# Side-chain replacements in a minibinder against a PIN family toxin

The starting design is a 63-residue minibinder that lays an N-terminal loop and two helices against its target, a putative PIN family toxin component of a toxin-antitoxin system from Sphingomonadales.

Target sequence: MYVLDTNILVAALWSRSGASYRIIQSALQGELHYAVSVALVLEYEAVLNRAAMREASWASKVELDQVLDALVGRARRIMPIRTKLRPTLSDPADDMVLECAVQAGADAIVTMNVRDFLPARELYRVDVIKPGELFLRLEGGETK

Starting binder sequence: NPSANGLFGDIPDDPTVKALFRRIRSLLREAFRAGPEDAERVEREIEAGYGELERYEAWLRRQ

Here is the predicted structure of the unmutated complex.
């Protein structure tokens, strides 16, 4: 079980080449177990609607909306969030990712910025990995 | 080996599916703003919406 930081979705929709794109692809194919919360979904929507994102993405506005809808539809949805972490991390948006991960019992948070989540590893026993590491786990860690 | 289908291979292009997703998005915004007295109701409505979507998509596959 994983929780995807917003920058994974941004990276996947910025470039079709790389681990983040393959991770989102695996999620949409039902090959990845991941969780979302209401707050996290709304943050995903907010970042996808930024002007810079819409200008730079290989996807249209309609396609961005479709990807978001499909991503949330296949997720384990954590509602309500009862975990109250108070400000733990520097950015409140990162605290919402952490709250989702703790309540979901996630194995790891997947993020481009591991340093932003380092306190989570000691305080909450949630691993924090880059998308390249998750991709390797999906490729090599699967058993039949 | 990554899929050859890209991100959109399994996303239905169907007006009813699109309408259900728009309704679910509206419910998610309501849930974010909901007070304690409404939160459980709105969450049930969200899951009912996904249940309806799942049943409709299953019906589509059989057509």
């Amino acid at each position: 079980m994983y929780v995807l930081d917003t920058n994974i979705l941004v990276a996947a929709l910025w470039s079709r080449s790389g681990a983040s794109y393959r991770i989102i692809q695996s999620a949409l194919q039902g090959e990845l177990h991941y969780a979302v919360s209401v707050a996290l979904v709304l943050e995903y929507e907010a970042v996808l609607n930024r002007a810079a994102m819409r200008e730079a993405s290989w996807a249209s506005k309609v396609e961005l909306d479709q990807v978001l809808d499909a991503l949330v539809g296949r997720a384990r949805r954590i509602m309500p969030i009862r975990t109250k972490l108070r400000p733990t991390l520097s950015d409140p948006a990162d605290d919402m990712v952490l709250e989702c991960a703790v309540q979901a019992g996630a194995d790891a948070i997947v993020t481009m910025n591991v340093r932003d989540f380092l306190p989570a590893r000691e305080l909450y026993r949630v691993d924090v990995i880059k998308p390249g590491e998750l991709f390797l786990r999906l490729e090599g860690g699967e058993t039949k | 080996n990554p899929s050859a289908n890209g991100l959109f291979g399994d996303i239905p292009d169907d007006p009813t599916v699109k309408a259900l997703f728009r309704r679910i998005r509206s419910l998610l915004r309501e849930a974010f703003r909901a007070g304690p007295e409404d939160a459980e109701r709105v969450e049930r409505e969200i899951e009912a919406g996904y249940g309806e979507l799942e049943r409709y998509e299953a019906w589509l596959r059989r057509q």

In the binder's loop, Leu7, Phe8 and Ile11 cover a largely hydrophobic patch that includes target Tyr21, Ile24, Trp58 and Val67. On the first helix, binder Arg25 faces a cluster of acidic side chains, and binder Phe32 rests on target Val38, Ala39 and Leu42. The second helix lies along target Gly73, Arg77, Met79 and Pro80.

All structures and binding outcomes here come from computation, not from measurement. Each step makes one replacement in the best design so far.

## Step 1: Ser3 to Arg

Q: Binder Ser3, in the loop, has no lasting contact with the target. What does arginine do here?

A: The replacement is predicted to be neutral, and serine stays. Arginine finds no steady partner either.

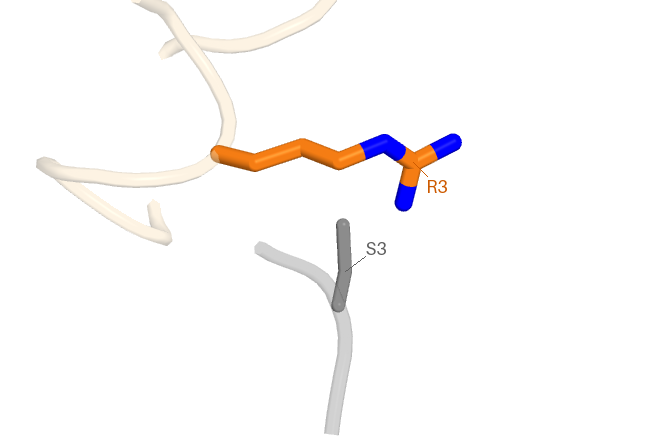
Binder Ser3 to Arg, with the old binder overlaid on the new pose; the old side chain is gray, the new one orange, and target residues, blue in other close-ups, are too distant to appear. These views use one predicted model apiece and draw its polar contacts as dashes; the text follows the consensus of the predictions, so the two can differ.

## Step 2: Arg25 to Pro

Q: Binder Arg25, on the first helix, forms salt bridges with target Glu45, Asp65 and Asp69, hydrogen-bonds to the Asp65 backbone and touches Leu68. How does proline compare?

A: The variant is predicted to bind far more weakly, so arginine stays. No reliable pose emerges, but proline cannot supply the charge pairing and probably disrupts the helix too.

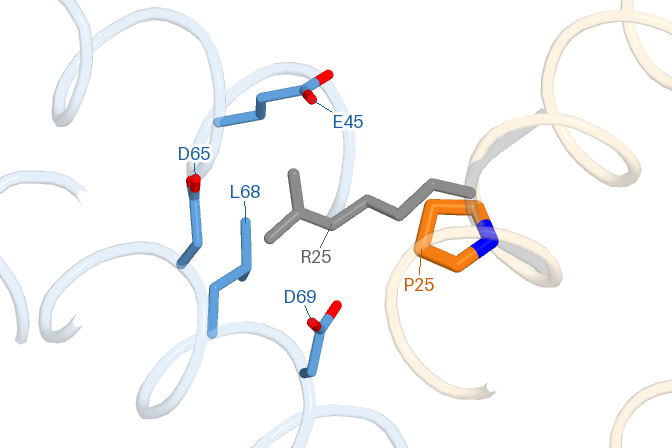
Binder Arg25 to Pro, overlaid on the earlier pose, with target Glu45, Asp65, Leu68 and Asp69.

## Step 3: Glu47 to Trp

Q: On the second helix, binder Glu47 pairs with target Arg77 and leans on Met79. What happens with tryptophan?

A: It is predicted to be deleterious and is dropped. The pose is too uncertain to read, though losing a salt bridge and adding bulk are plausible causes.

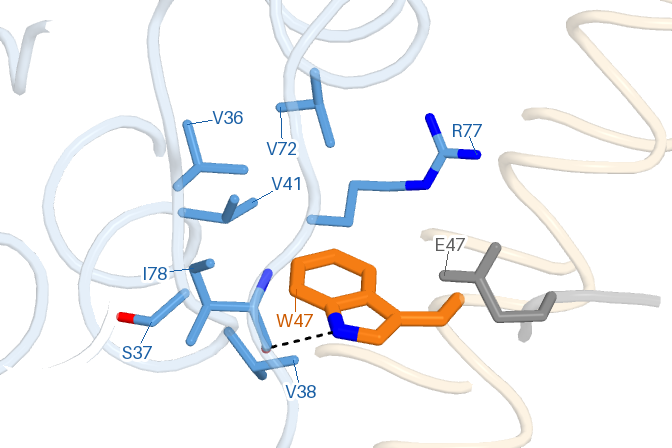
Binder Glu47 to Trp, with target residues including Val38, Val41, Arg77 and Ile78.

## Step 4: Phe8 to Ala

Q: Binder Phe8, in the loop, sits against target Trp58, Glu63 and Val67. What follows from trimming it to alanine?

A: The variant is predicted to bind more tightly and becomes the best design so far. Alanine only grazes target Gln66 and Val67, so contacts do not explain the gain. Perhaps the ring fits awkwardly here.

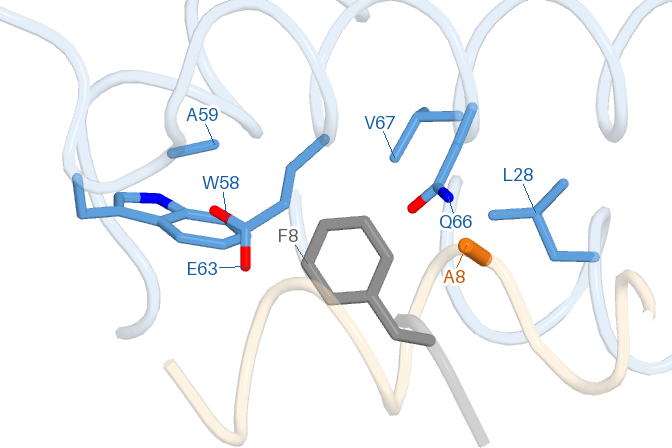
Binder Phe8 to Ala, with target residues including Trp58, Glu63, Gln66 and Val67.

## Step 5: Asp10 to Phe

Q: Binder Asp10, also in the loop, has no steady target partner. How does phenylalanine fare?

A: This design is predicted to bind far more tightly, and Phe10 is carried forward. The ring lies against target Tyr21, Gln25 and Gln29, probably burying surface that aspartate leaves unused. Elsewhere, the backbone of binder Asn5 gains a hydrogen bond to target Tyr21, while binder Leu7 leaves target Trp58 and Val67.

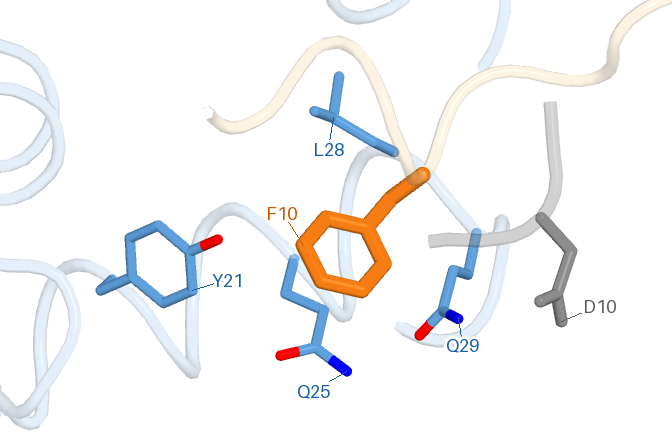
Binder Asp10 to Phe, with the old binder overlaid on the new pose, beside target Tyr21, Gln25, Leu28 and Gln29.

## Step 6: Ala8 to Leu

Q: Binder Ala8 now brushes target Glu63, Gln66 and Val67. What does leucine change?

A: It is predicted to be beneficial and joins Phe10 in the best design so far. Leucine settles against target Glu63 and Gln66, and binder Asn5 gains hydrogen bonds to target Ala12 and Arg16. Leucine may fill space that alanine leaves without the awkwardness of a ring, although Phe8 is never tested alongside Phe10.

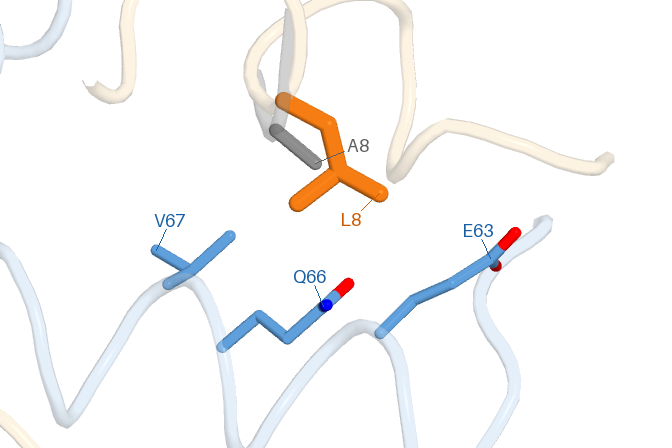
Binder Ala8 to Leu, with target Glu63, Gln66 and Val67.

## Step 7: Arg29 to Tyr

Q: Binder Arg29, on the first helix, makes a salt bridge with target Glu45. What if it becomes tyrosine?

A: Predicted binding is about the same, and arginine stays. Tyrosine hydrogen-bonds to target Glu45 and contacts Val41 and Leu42, which may offset the lost charge pair.

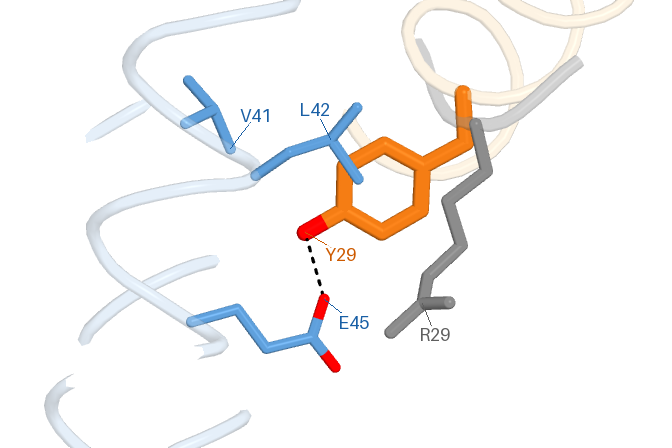
Binder Arg29 to Tyr, with target Val41, Leu42 and Glu45.

## Step 8: Phe21 to His

Q: From the first helix, binder Phe21 covers target Asp69, Ala70, Gly73 and Arg74. How does histidine do?

A: The variant is predicted to bind more weakly and is set aside. Histidine keeps the other contacts but misses target Arg74. Its smaller, more polar ring probably covers this shallow surface less well.

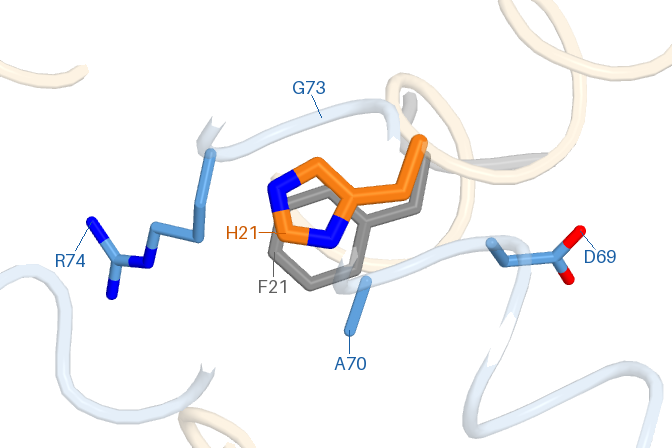
Binder Phe21 to His, with target Asp69, Ala70, Gly73 and Arg74.

## Step 9: Arg22 to His

Q: Binder Arg22, on the first helix, rests against target Asp69. What is the effect of histidine?

A: The replacement is predicted to be neutral and is not kept. Histidine adds a hydrogen bond to target Asp69, but binder Arg25 loses its bond to the target Asp65 backbone, so the changes may cancel.

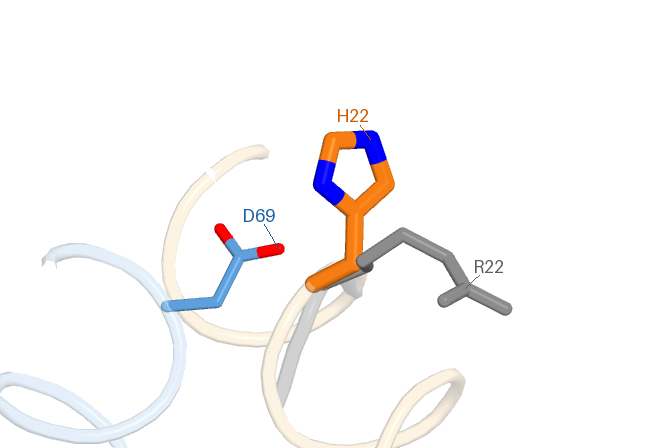
Binder Arg22 to His, with target Asp69.

## Step 10: Leu7 to Val

Q: In the loop, binder Leu7 nestles among target Leu13, Tyr21, Ile24 and Leu28. How does valine compare?

A: Weaker binding is predicted, so leucine stays. Valine touches target Tyr21, Ile24, Gln25 and Trp58 but not Leu13 or Leu28, and binder Asn5 loses its hydrogen bond to target Ala12. The shorter side chain seems to shift the loop.

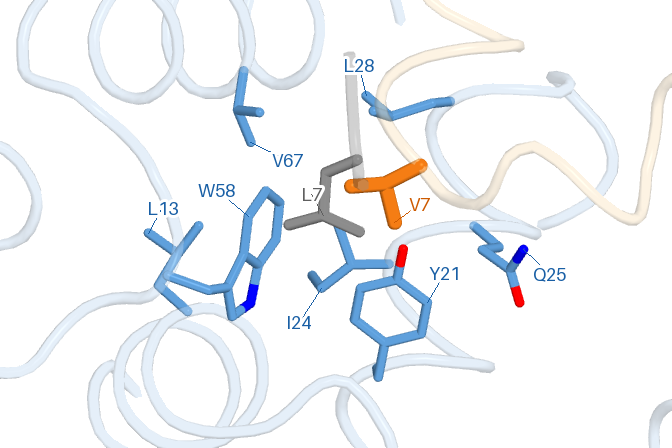
Binder Leu7 to Val, with target residues including Leu13, Tyr21, Ile24 and Trp58.

## Step 11: Asn5 to Phe

Q: Binder Asn5, in the loop, touches target Leu13 and hydrogen-bonds, through side chain or backbone, to Ala12, Arg16 and Tyr21. What does phenylalanine bring?

A: The variant is predicted to bind far more weakly and is dropped. The ring reaches widely across the hydrophobic patch, including target Ile24, Trp58 and Val67, but the hydrogen bonds vanish. The added packing apparently cannot replace their hold on the loop.

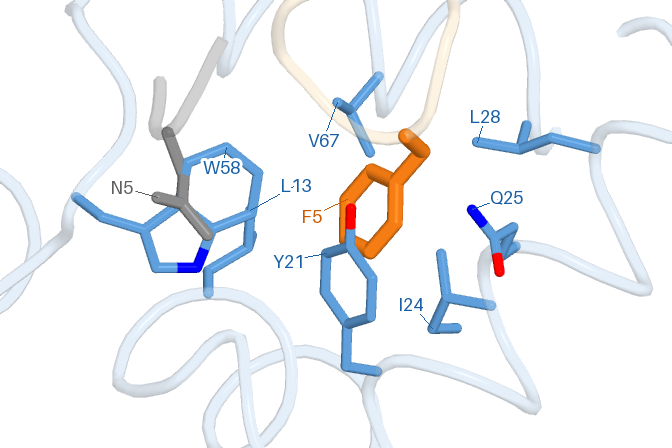
Binder Asn5 to Phe, with the old binder overlaid on the new pose, among target residues including Leu13, Tyr21, Trp58 and Val67.

## Step 12: Glu57 to Asp

Q: Binder Glu57, on the second helix, forms a salt bridge with target Arg74. What happens with the shorter aspartate?

A: It is predicted to be deleterious, and glutamate stays. The salt bridge persists, so the contacts offer no clear explanation. Aspartate's lower helix propensity may contribute.

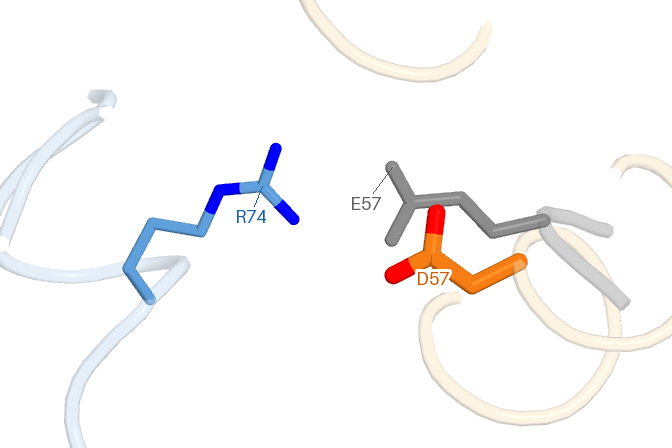
Binder Glu57 to Asp, with target Arg74.

## Step 13: Phe10 to Ser

Q: Binder Phe10 lies on target Tyr21, Gln25 and Gln29. How does the loop respond to serine?

A: This variant is predicted to bind more weakly, and Phe10 remains. Serine hydrogen-bonds to target Gln29 and touches target Leu28 but gives up Tyr21 and Gln25. Together with the aspartate result, this suggests a preference for a large nonpolar side chain.

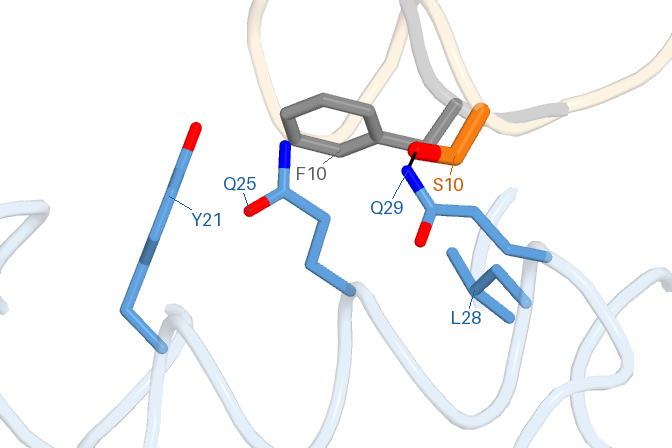
Binder Phe10 to Ser, with target Tyr21, Gln25, Leu28 and Gln29.

## Step 14: Phe21 to Asn

Q: Binder Phe21 spans target Asp69, Ala70, Gly73 and Arg74. What does asparagine do at this helix position?

A: The replacement is predicted to be deleterious and is discarded. Asparagine reaches only target Asp69. As with histidine, reduced coverage of the target helix is the likely cost.

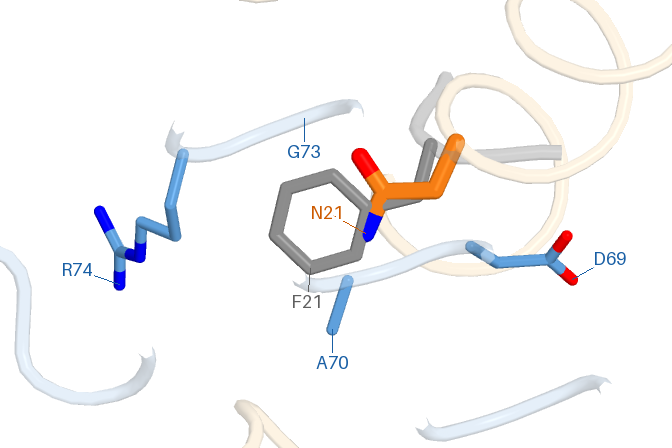
Binder Phe21 to Asn, with target Asp69, Ala70, Gly73 and Arg74.

## Step 15: Leu28 to Tyr

Q: The binder's own Leu28, on the first helix, contacts target Val41 and Ile78. What comes of tyrosine here?

A: It is predicted to be neutral, so leucine stays. Tyrosine touches more of the target, including Val36, Val38, Val72 and Arg77, but binder Arg25 and Leu53 lose contacts, possibly offsetting any gain.

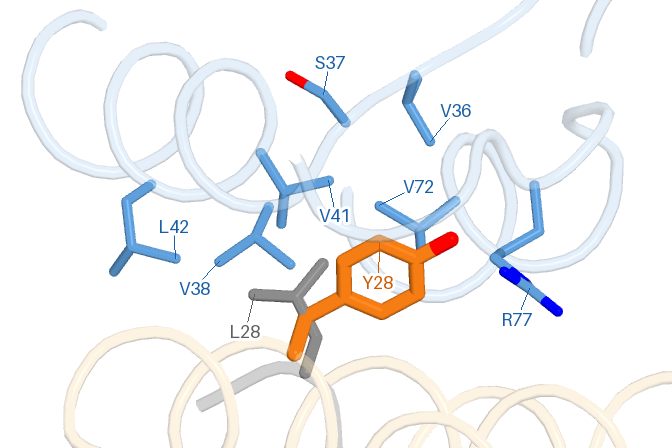
Binder Leu28 to Tyr, with target residues including Val36, Val38, Val41, Val72 and Arg77.

## Step 16: Asn5 to Glu

Q: Binder Asn5 links the loop to target Ala12, Leu13, Arg16 and Tyr21. How does glutamate fare?

A: The design is predicted to bind more weakly, and asparagine stays. Glutamate makes no salt bridge with target Arg16 and merely skims Glu63, while binder Asn1 and Ser3 find new contacts. As with phenylalanine, the lost hydrogen bonds probably matter.

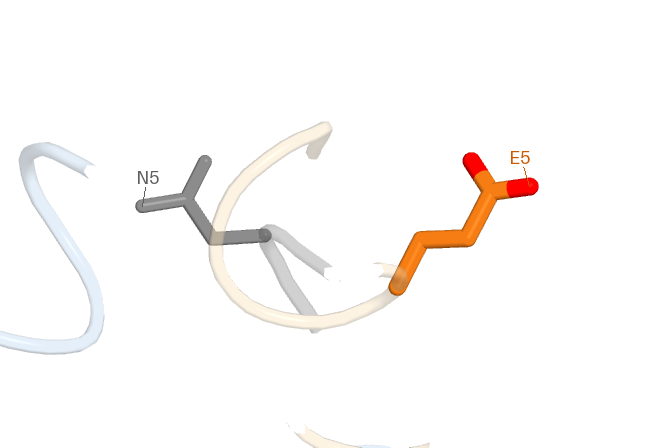
Binder Asn5 to Glu, with the old binder overlaid on the new pose and no target residue near enough to show.

## Step 17: Glu43 to Arg

Q: Binder Glu43, on the second helix, touches target Pro80. What does reversing its charge with arginine do?

A: Predicted binding is essentially unchanged, and glutamate is retained. Arginine has no stable target contact, suggesting that this position contributes little.

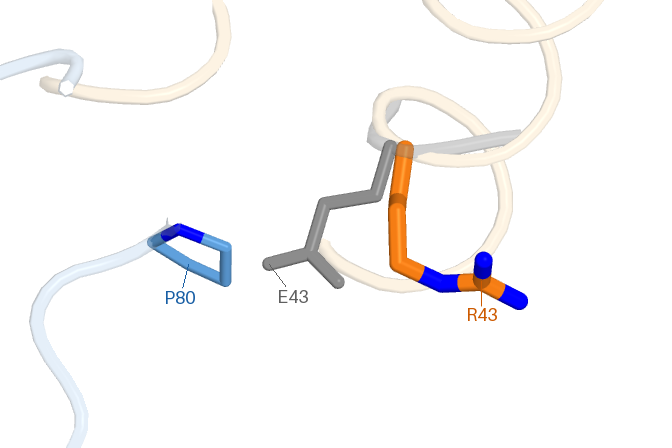
Binder Glu43 to Arg, with target Pro80.

## Step 18: Ile11 to Phe

Q: In the loop, binder Ile11 sits against target Leu28, Val67 and Ala70. What is the result with phenylalanine?

A: The variant is predicted to bind far more weakly, so isoleucine stays. The ring keeps only target Ala70, and binder Ser3 and Asn5 lose hydrogen bonds. It probably fails to fit isoleucine's space and displaces the loop.

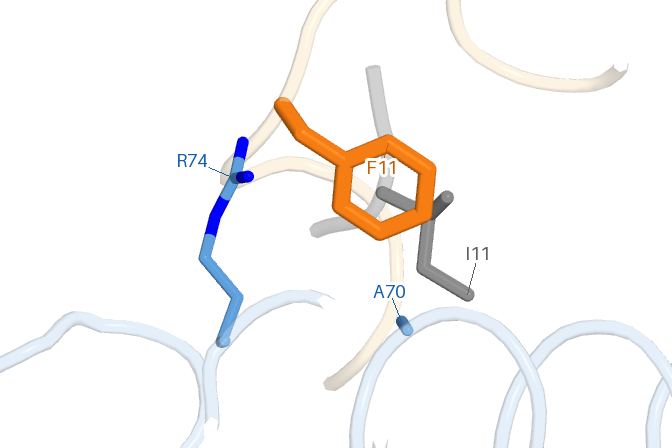
Binder Ile11 to Phe, with the old binder overlaid on the new pose, beside target Ala70 and Arg74.

## The overall best design: Phe8 to Leu with Asp10 to Phe

The design from step 6 is the best overall. It is predicted to bind far more tightly than the start, and its interface is modelled with confidence.

Final binder sequence: NPSANGLLGFIPDDPTVKALFRRIRSLLREAFRAGPEDAERVEREIEAGYGELERYEAWLRRQ

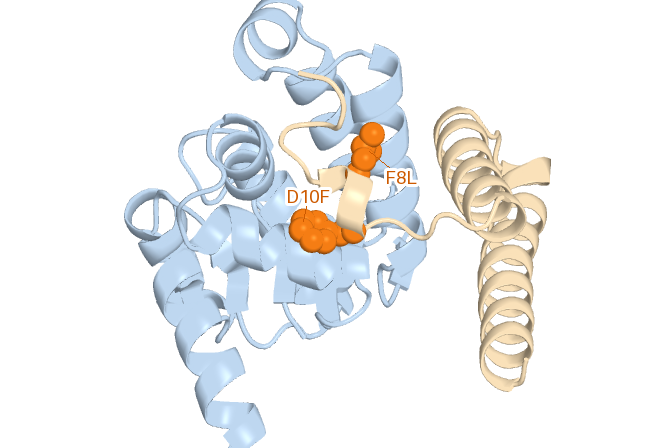
The whole final complex, with the target pale blue, the binder pale orange, and binder Leu8 and Phe10 as orange spheres.

## What this target wants from a binder

The predictions favor a binder loop whose nonpolar side chains are closely matched to their sites: phenylalanine at position 10 against target Tyr21, leucines at 7 and 8, and isoleucine at 11. Position 5 favors asparagine, whose hydrogen bonds appear to hold that loop in place.

On the binder's helices, they favor Arg25 in the acidic cluster of target Glu45, Asp65 and Asp69, a nonpolar ring at position 21 over target Ala70 and Gly73, and glutamate at 57 opposite target Arg74. Binder positions 3, 22, 28, 29 and 43 each tolerate the one alternative tried.

The predictions disfavor proline at binder position 25, phenylalanine at 5, 8 or 11, tryptophan at 47, glutamate at 5, smaller polar residues at 10 or 21, and shorter side chains at 7 or 57. Touching more of the target does not by itself improve predicted binding; added bulk seems to help where it leaves the neighbouring hydrogen bonds and salt bridges intact.